Researcher: The target is a bacterial flavodoxin-like domain-containing protein.

Target sequence: MSNQSIKIIYASTSGNVEVVCDTVAEFLKEKGIESELFRSEQTSIDLIRENSLFLFATSTWENGTLNPFYMKLYKEMNELDLTGKRAGFIGLGDIRYEPVLFCAGLDVLKKRFTEKGGEEIHVNLKLNGDPYEFLDTVVKIWVDNFIKVLNKENDSKK

Starting nanobody, numbered sequentially: EVQLVESGGGLVQAGGSLRLSCAASGFTFENNVFTWYRQAPGKEREWVAAILDDDNITYADSVKGRFTISRDNSKNTVYLQMNSLKPEDTAVYYCNVAILYGFTVLGTYWGQGTQVTVSS

The predicted pose of the binder on its target:
């Protein structure tokens, strides 16, 4: 049984999602967990097909839509059976301007993943506004809890 | 209405101790992360310590081992015990709360700050 690294696949337009994902990867490394970061628009669907543990991260576009940088993978997922794959989900949005649609782009991606048989593990991380104040606080605590959930699931495979 | 009121600041000699308090009112949600920030003259505001609960506490490297954050949920009050104070700890200290639903940040609120001055 291999200890597969976490594949972090993200769509970042302004760089804020990338900063959050870089920070998450650093906190995972501090806990001895390997991860790799991939831009969604540069990622082959084979990465998803050949691996089992993911973090998906995206901002929400105007009108609550999926970030276009994720559209290729989103469409390709429709042709897969994602049974046995597990993922955490990270979203950035701004509740002041689109409260009904807050992080709706993440929810679009998550819905496809789970409809195709994938398992959502751990509560989503959803950040409102500028992420920099949350990196060492809310994000770090979220990562620590994600690791606890992951360890419990891995222990159940013994 | 959410309100945060800091207290406990003052002038102290290097090596001394202070205890800051942040009295919170206007919310009773199950998940909130309290953070102490500080801002020294001419510098950007920086994170110092954060607490969700007794099992979820984090510290900035510069204060780890010297400062202890805690909360008393029966009083809706968060504390920062500051020991072995150094002149570089001189700053206005701010209490912040991030109100969460799960790990969705719904909003943040700030207190007015309390001055801590550490003389050499």
């Amino acid at each position: 049984m291999s200890n597969q690294s976490i594949k972090i696949i993200y769509a970042s337009t302004s760089g804020n999602v990338e900063v959050v994902c870089d920070t998450v990867a650093e906190f995972l490394k501090e806990k001895g967990i390997e991860s790799e970061l991939f831009r969604s628009e540069q990622t082959s669907i084979d990465l998803i097909r050949e691996n089992s543990l993911f973090l998906f991260a995206t901002s929400t576009w105007e009108n609550g839509t999926l970030n276009p940088f994720y559209m290729k993978l989103y469409k390709e997922m429709n042709e897969l059976d994602l049974t046995g794959k597990r993922a955490g989900f990270i979203g950035l949005g701004d509740i002041r301007y689109e409260p009904v649609l807050f992080c709706a782009g993440l929810d679009v991606l998550k819905k496809r993943f789970t409809e195709k048989g994938g398992e959502e593990i751990h509560v989503n991380l959803k950040l409102n506004g500028d992420p920099y104040e949350f990196l060492d606080t809310v994000v770090k605590i979220w990562v620590d809890n994600f690791i606890k959930v992951l360890n419990k699931e891995n222990d159940s495979k013994k | 209405e959410v309100q945060l009121v800091e207290s406990g600041g003052g002038l102290v000699q290097a090596g001394g101790s202070l205890r800051l308090s942040c009295a919170a009112s206007g919310f009773t949600f199950e998940n909130n992360v309290f953070t102490w920030y500080r801002q020294a003259p001419g510098k950007e505001r920086e994170w110092v310590a954060a607490i969700l609960d007794d099992d979820n506490i984090t510290y900035a490297d510069s204060v780890k081992g010297r400062f202890t954050i805690s909360r008393d949920n029966s009083k809706n009050t968060v504390y920062l015990q500051m020991n072995s104070l150094k002149p570089e700890d001189t700053a206005v200290y701010y209490c912040n709360v991030a109100i969460l639903y799960g790990f969705t940040v719904l909003g943040t609120y700030w207190g007015q700050g309390t001055q801590v001055t550490v003389s050499s």

Modeller: Every structure and binding outcome here is a prediction, and nothing is measured.

Researcher: What does Leu100 to Met do in the binder's CDR3?

Modeller: It outperforms the start in silico and becomes the working design. Leucine has no consistent partner, whereas methionine rests against target Val138. Its longer, flexible side chain probably reaches that hydrophobic surface more easily.

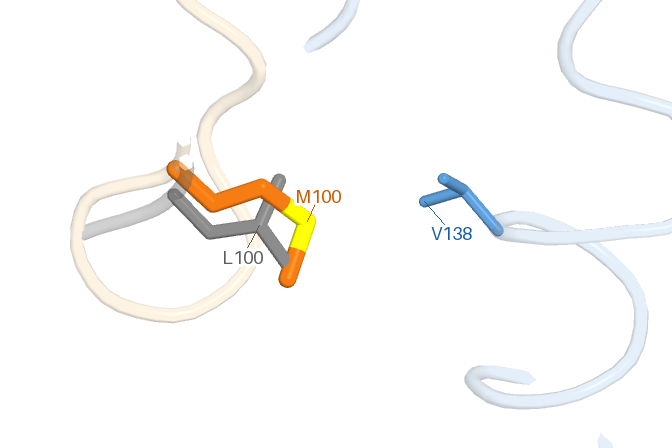
Leu100 to Met beside target Val138, with the old side chain gray, the new one orange and target residues blue. Only one of the repeated predictions is pictured each time, with dashes for its possible hydrogen bonds; the discussion ignores those that don't recur across predictions.

Researcher: And Ala50 to Glu in CDR2?

Modeller: The calculation strongly disfavors it, so alanine stays. Contact shifts from target Thr137 to Ile141. In the binder's framework, Trp47 leaves target Asp136 and Thr137, and Tyr37 loses its hydrogen bond to the backbone of target Glu133. A larger, charged residue seems to push the framework away.

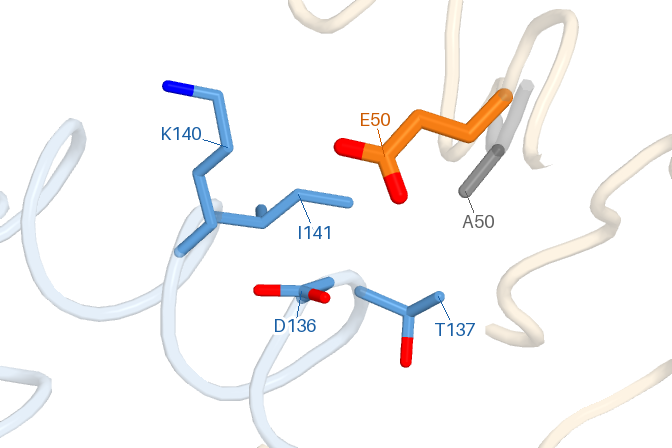
Ala50 to Glu with target Asp136, Thr137, Lys140 and Ile141.

Researcher: What about Ala50 to Leu, with Leu106 to Val and Thr108 to Leu in CDR3?

Modeller: That variant underperforms badly in silico. Leu50 adds contact with target Ile141, but binder Trp47 loses target Thr137, again suggesting crowding. Leu108 lies against target Glu133 and Phe134 without threonine's hydrogen bond to Glu133, while Val106 only grazes target Ile95.

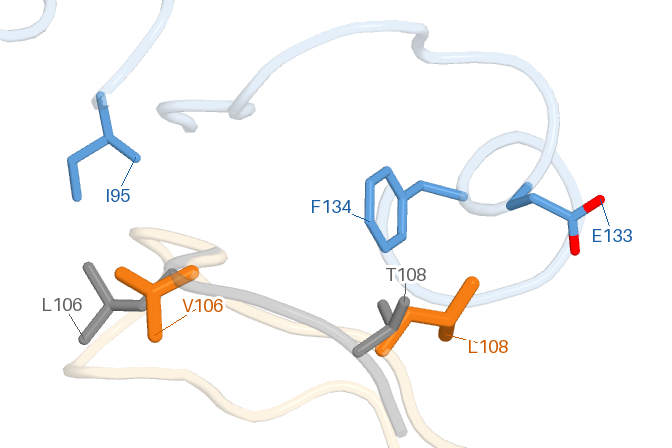
Thr108 to Leu and Leu106 to Val with target Ile95, Glu133 and Phe134.

Researcher: How does Leu52 to Ile in CDR2 fare alongside Met100 to Asp, Phe103 to Ile and Thr108 to Ser?

Modeller: The set is predicted to be highly deleterious, with no reliable placement of the binder. In the working design, Phe103 sits among target Val123, Leu125, Val138, Ile141 and Trp142, and Leu52 meets Ile141. Removing the ring while replacing Met100 with a charge plausibly undermines this hydrophobic interface, though no mutation is isolated.

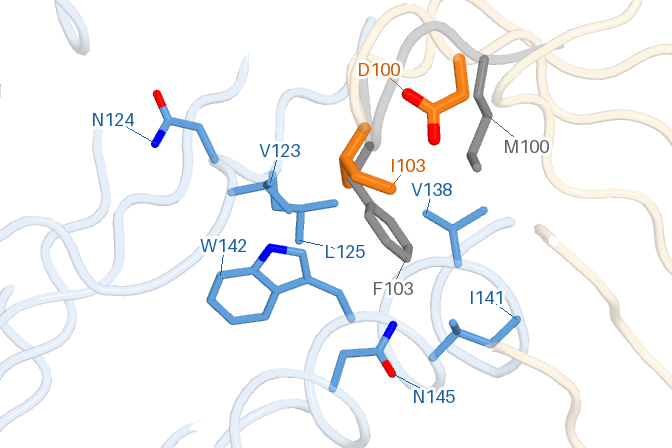
Phe103 to Ile and Met100 to Asp with target Val123, Leu125, Val138, Ile141 and Trp142.

Researcher: What happens with Asn31 to Gly, Thr58 to Ile and Ala98 to Val, one in each CDR?

Modeller: They are favored by the calculation and join the working design. Ile58 settles against target Thr137, Lys140 and Ile141, and Val98 against target Phe134 and Val138, where the old residues only skim the surface. Modest added hydrophobic bulk may fill gaps, while position 31 has no steady partner either way. Binder Asn56 also gains a hydrogen bond to target Lys148, although binder Val105 and Thr108 lose their packing on Val138 and Phe134, respectively.

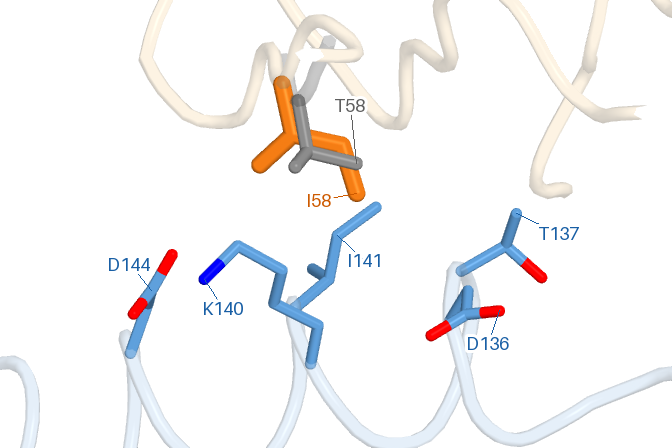
Thr58 to Ile with target Thr137, Lys140 and Ile141.

Researcher: And Asp55 to Glu in CDR2?

Modeller: It is predicted to be neutral, and aspartate stays. Both residues hydrogen-bond to target Lys148 through their backbone, which may be why side-chain length matters little.

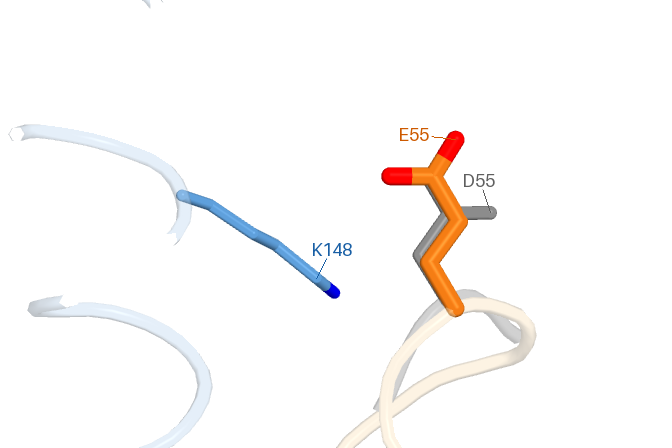
Asp55 to Glu beside target Lys148.

Researcher: Suppose Asp55 to Glu comes with Asn56 to Arg, Val105 to Pro and Leu106 to Arg?

Modeller: The calculation heavily disfavors that combination. Val105 pairs its backbone with that of Lys126 on a target strand, and proline, lacking an amide hydrogen, loses the bond. Arg56 gives up asparagine's hydrogen bonds to target Asn145 and Lys148. New interactions, including a salt bridge from Arg106 to target Glu98, apparently cannot compensate.

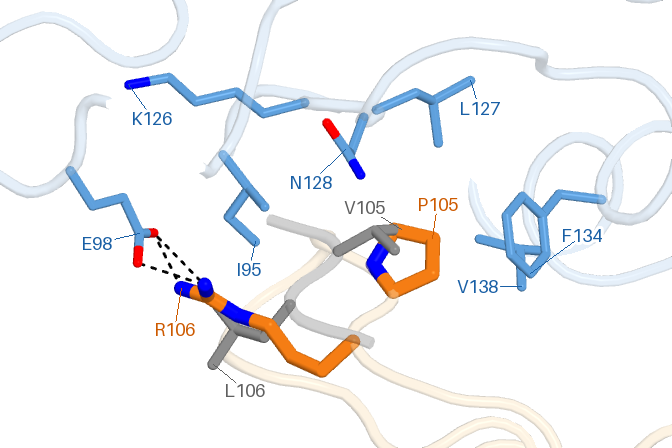
Val105 to Pro and Leu106 to Arg with target Ile95, Glu98, Lys126, Leu127 and Phe134.

Researcher: What about Val33 to Leu in CDR1, Asp54 to Ala in CDR2, and Tyr101 to Arg and Gly107 to Ala in CDR3?

Modeller: Together they are predicted to be beneficial, and all are carried forward. The longer Leu33 keeps target Val138 and Ile141 and also reaches Thr137, while the other mutated positions have no lasting contact. Binder Val105 regains target Val138, and the Leu106 backbone bonds to target Asn128. Binder Thr35, Ala50 and Leu52 loosen their contacts, so the gain may reflect a broader resettling.

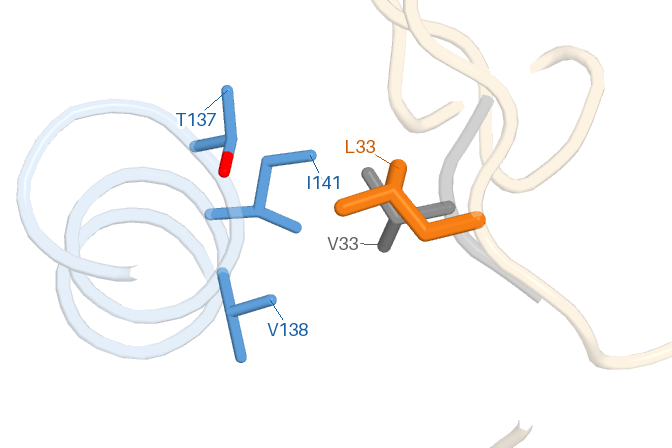
Val33 to Leu with target Thr137, Val138 and Ile141.

Researcher: How do Leu33 to Val, Ile58 to Thr and Met100 to Arg compare?

Modeller: They underperform the working design in silico by a wide margin. Val33 loses target Thr137 and Ile141, Thr58 loses Ile141, and charged Arg100 leaves Val138. Binder Tyr37, Ala50 and Leu52 recover earlier contacts, but these seem a poor exchange for that hydrophobic coverage.

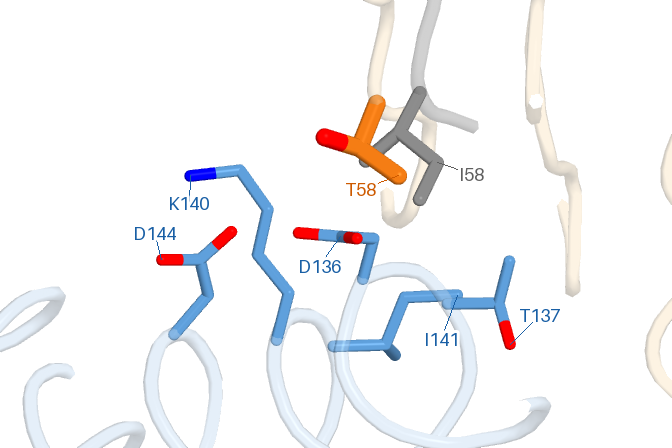
Ile58 to Thr with target Thr137, Lys140 and Ile141.

Researcher: And Ile58 to Asn, Leu106 to Arg and Thr108 to Asp?

Modeller: This variant is strongly disfavored by the calculation. Asn58 trades packing against target Lys140 and Ile141 for a hydrogen bond to Asp144, and Asp108 brings a negative charge close to target Glu133. Either could outweigh the contact Arg106 gains with target Ile95.

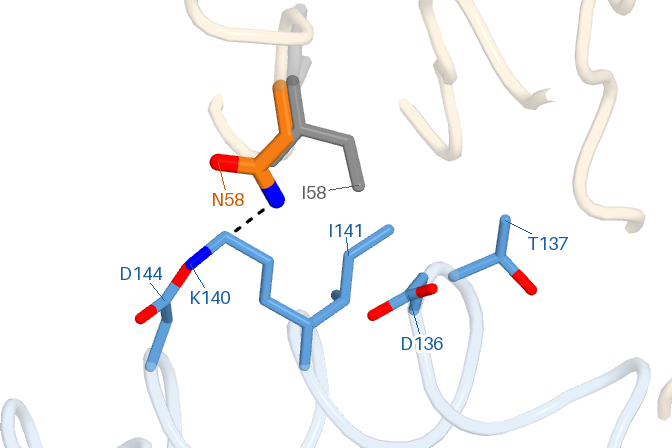
Ile58 to Asn with target Lys140, Ile141 and Asp144.

Researcher: What comes of Asn56 to Leu, Ile58 to Phe and Phe103 to Ile?

Modeller: They are predicted to be severely deleterious, leaving no trustworthy model of the complex. Leucine cannot reproduce Asn56's side-chain hydrogen bonding to target Asn145, Phe58 may be too bulky beside target Ile141, and Ile103 may underfill the site by target Trp142. These remain guesses from the old contacts.

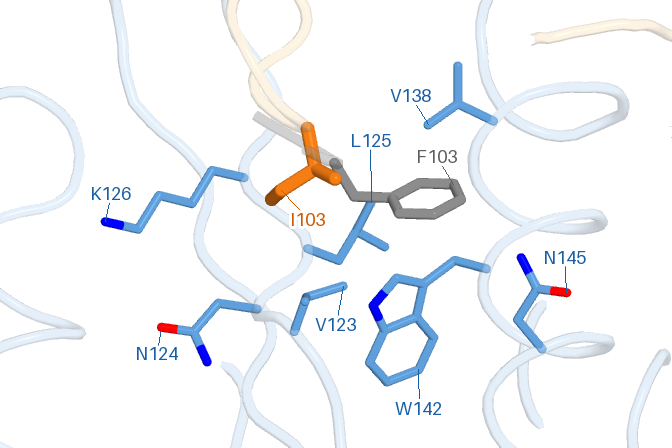
Phe103 to Ile with target Val123, Leu125, Lys126 and Trp142.

Researcher: What does Leu106 to Tyr do alone?

Modeller: It performs about equally in silico, so leucine stays. The hydrogen bond to target Asn128 uses the binder's backbone and survives the swap. Binder Met100 loses target Val138 without evident cost.

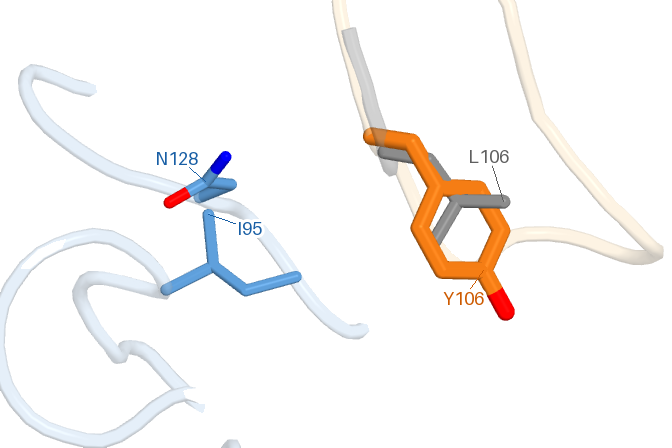
Leu106 to Tyr with target Ile95 and Asn128.

Researcher: And Ala50 to Val, Val98 to Thr and Val105 to Asp?

Modeller: The calculation sharply disfavors them and cannot place the binder with confidence. Both original valines cover target Phe134 and Val138, and Val105 also meets Leu127 and Asn128. Burying polar or charged groups there probably costs too much lost hydration, and Val50 may add crowding near target Thr137.

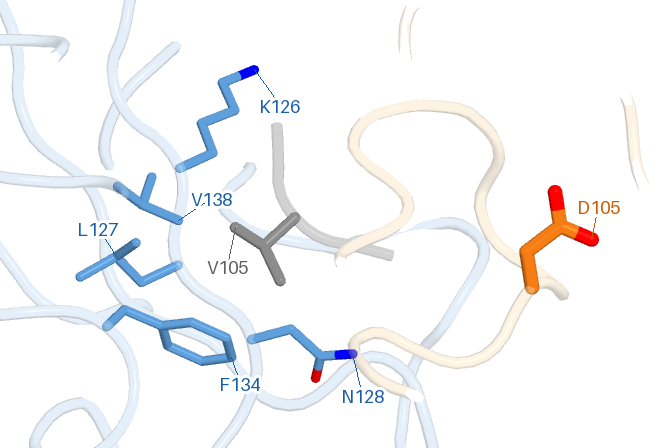
Val105 to Asp, laid onto the working design's pose, with target Lys126, Leu127, Asn128, Phe134 and Val138.

Researcher: How about Thr35 to Ile in CDR1, with Leu52 to Asn, Asp55 to Asn and Phe103 to Tyr?

Modeller: In silico, that variant greatly underperforms. Tyr103 keeps phenylalanine's contacts and adds a hydrogen bond to target Asn145, while Ile35 sits more firmly on target Thr137. Asn55 loses target Lys148 and Met100 loses target Val138, but the contacts do not clearly explain so large a drop.

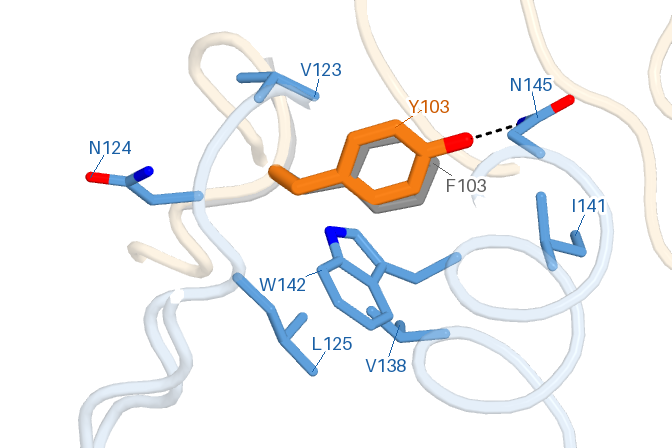
Phe103 to Tyr with target Val123, Leu125, Ile141, Trp142 and Asn145.

Researcher: What about Thr35 to Ser, Ala50 to Val, Phe103 to Leu and Leu106 to Phe?

Modeller: These are predicted to be very deleterious. Leu103 keeps target Val123 and Trp142 but loses Leu125, Ile141 and the backbone bond to Lys126. That suggests the ring helps seat CDR3, though other mutations may contribute. Val50 gains packing on target Thr137 and Ile141, and Phe106 on target Ile95, without rescuing the variant.

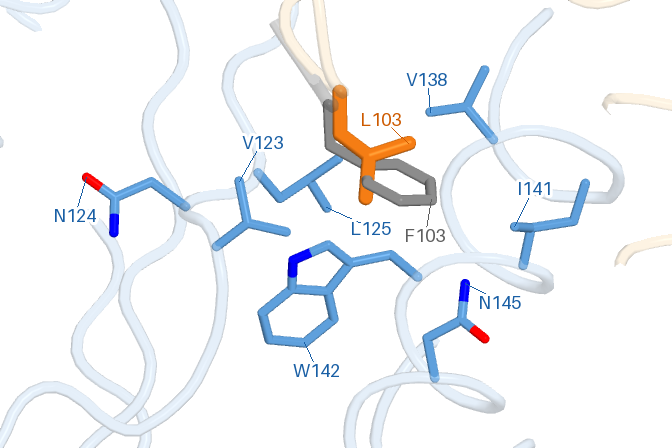
Phe103 to Leu with target Val123, Leu125, Ile141 and Trp142.

Researcher: And Ile58 to Trp by itself?

Modeller: It is heavily disfavored by the calculation. Tryptophan keeps target Ile141 and hydrogen-bonds to Asp144, but loses Lys140. Binder Trp47 also parts from target Asp136, and binder Asn56 from Ile141, so the large ring appears to displace its neighbors.

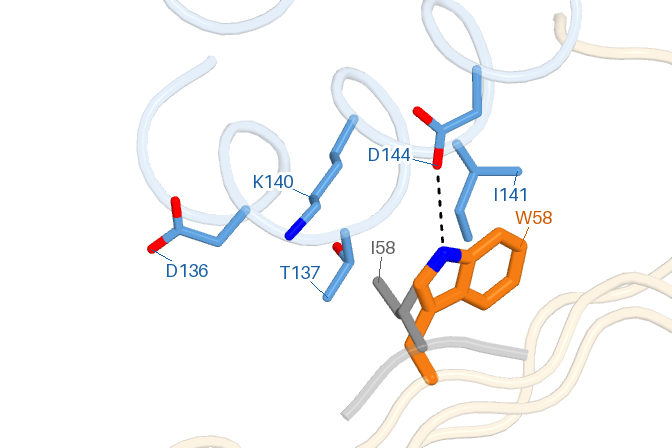
Ile58 to Trp with target Asp136, Lys140, Ile141 and Asp144.

Researcher: What do Glu30 to Ala in CDR1, Asp55 to Glu and Arg101 to Asp do?

Modeller: Their predicted effect is neutral, and they are not kept. Positions 30 and 101 have no stable target partner before or after, which probably explains why their charges can change. Glu55 now only brushes target Lys148.

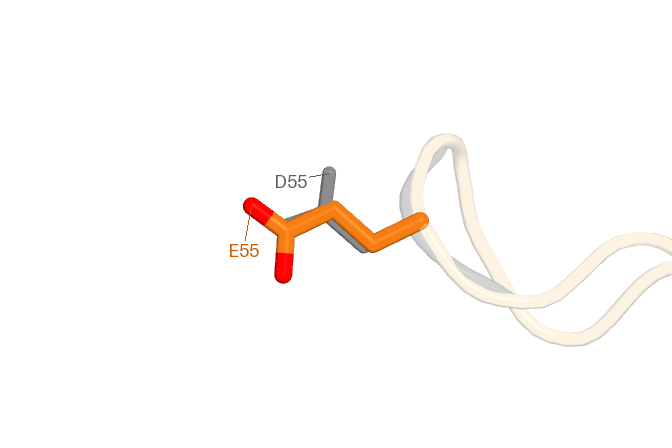
Asp55 to Glu, with no target residue close enough to be drawn.

Researcher: Which design comes out best overall?

Modeller: The working design, which far outperforms the start in silico and has a confidently predicted interface. It carries Asn31 to Gly, Val33 to Leu, Asp54 to Ala, Thr58 to Ile, Ala98 to Val, Leu100 to Met, Tyr101 to Arg and Gly107 to Ala.

Its sequence is: EVQLVESGGGLVQAGGSLRLSCAASGFTFEGNLFTWYRQAPGKEREWVAAILDADNIIYADSVKGRFTISRDNSKNTVYLQMNSLKPEDTAVYYCNVVIMRGFTVLATYWGQGTQVTVSS

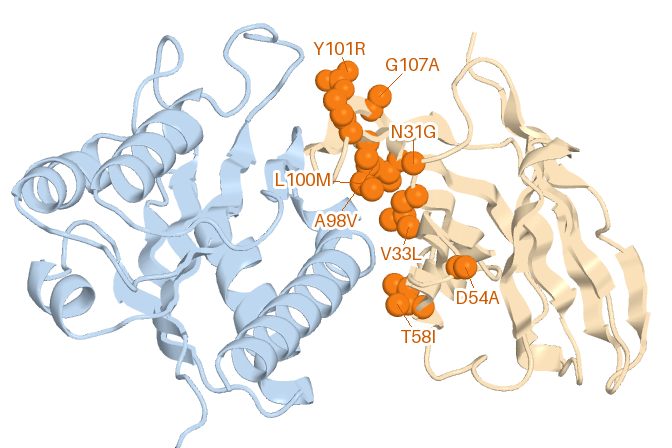
The final complex, with the target pale blue, the binder pale orange and side chains that differ from the start as orange spheres.

Researcher: What does this target want from a binder?

Modeller: The predictions favor moderately sized hydrophobic side chains over the target's helical Phe134, Val138 and Ile141, supplied by binder Leu33, Ile58, Val98, Met100 and Val105. They also favor keeping Phe103 against target Val123, Leu125 and Trp142, with backbone hydrogen bonds from binder positions 103, 105 and 106 to the target strand at Lys126 and Asn128. Around this core, Asn56 bonds to target Asn145, and a small Ala50 appears to let Trp47 reach target Asp136 and Thr137. Most of these preferences are inferred from combined mutations.

Binder positions 30, 55, 101 and 106 tolerate some change. The clearest things to avoid, each disfavored by the calculation on its own, are glutamate at 50 and tryptophan at 58. The combined variants also argue against other bulk at 50, polar residues at 58 or 98, charge at 100 or 105, proline at 105, replacing Phe103, and an acid at 108 beside target Glu133.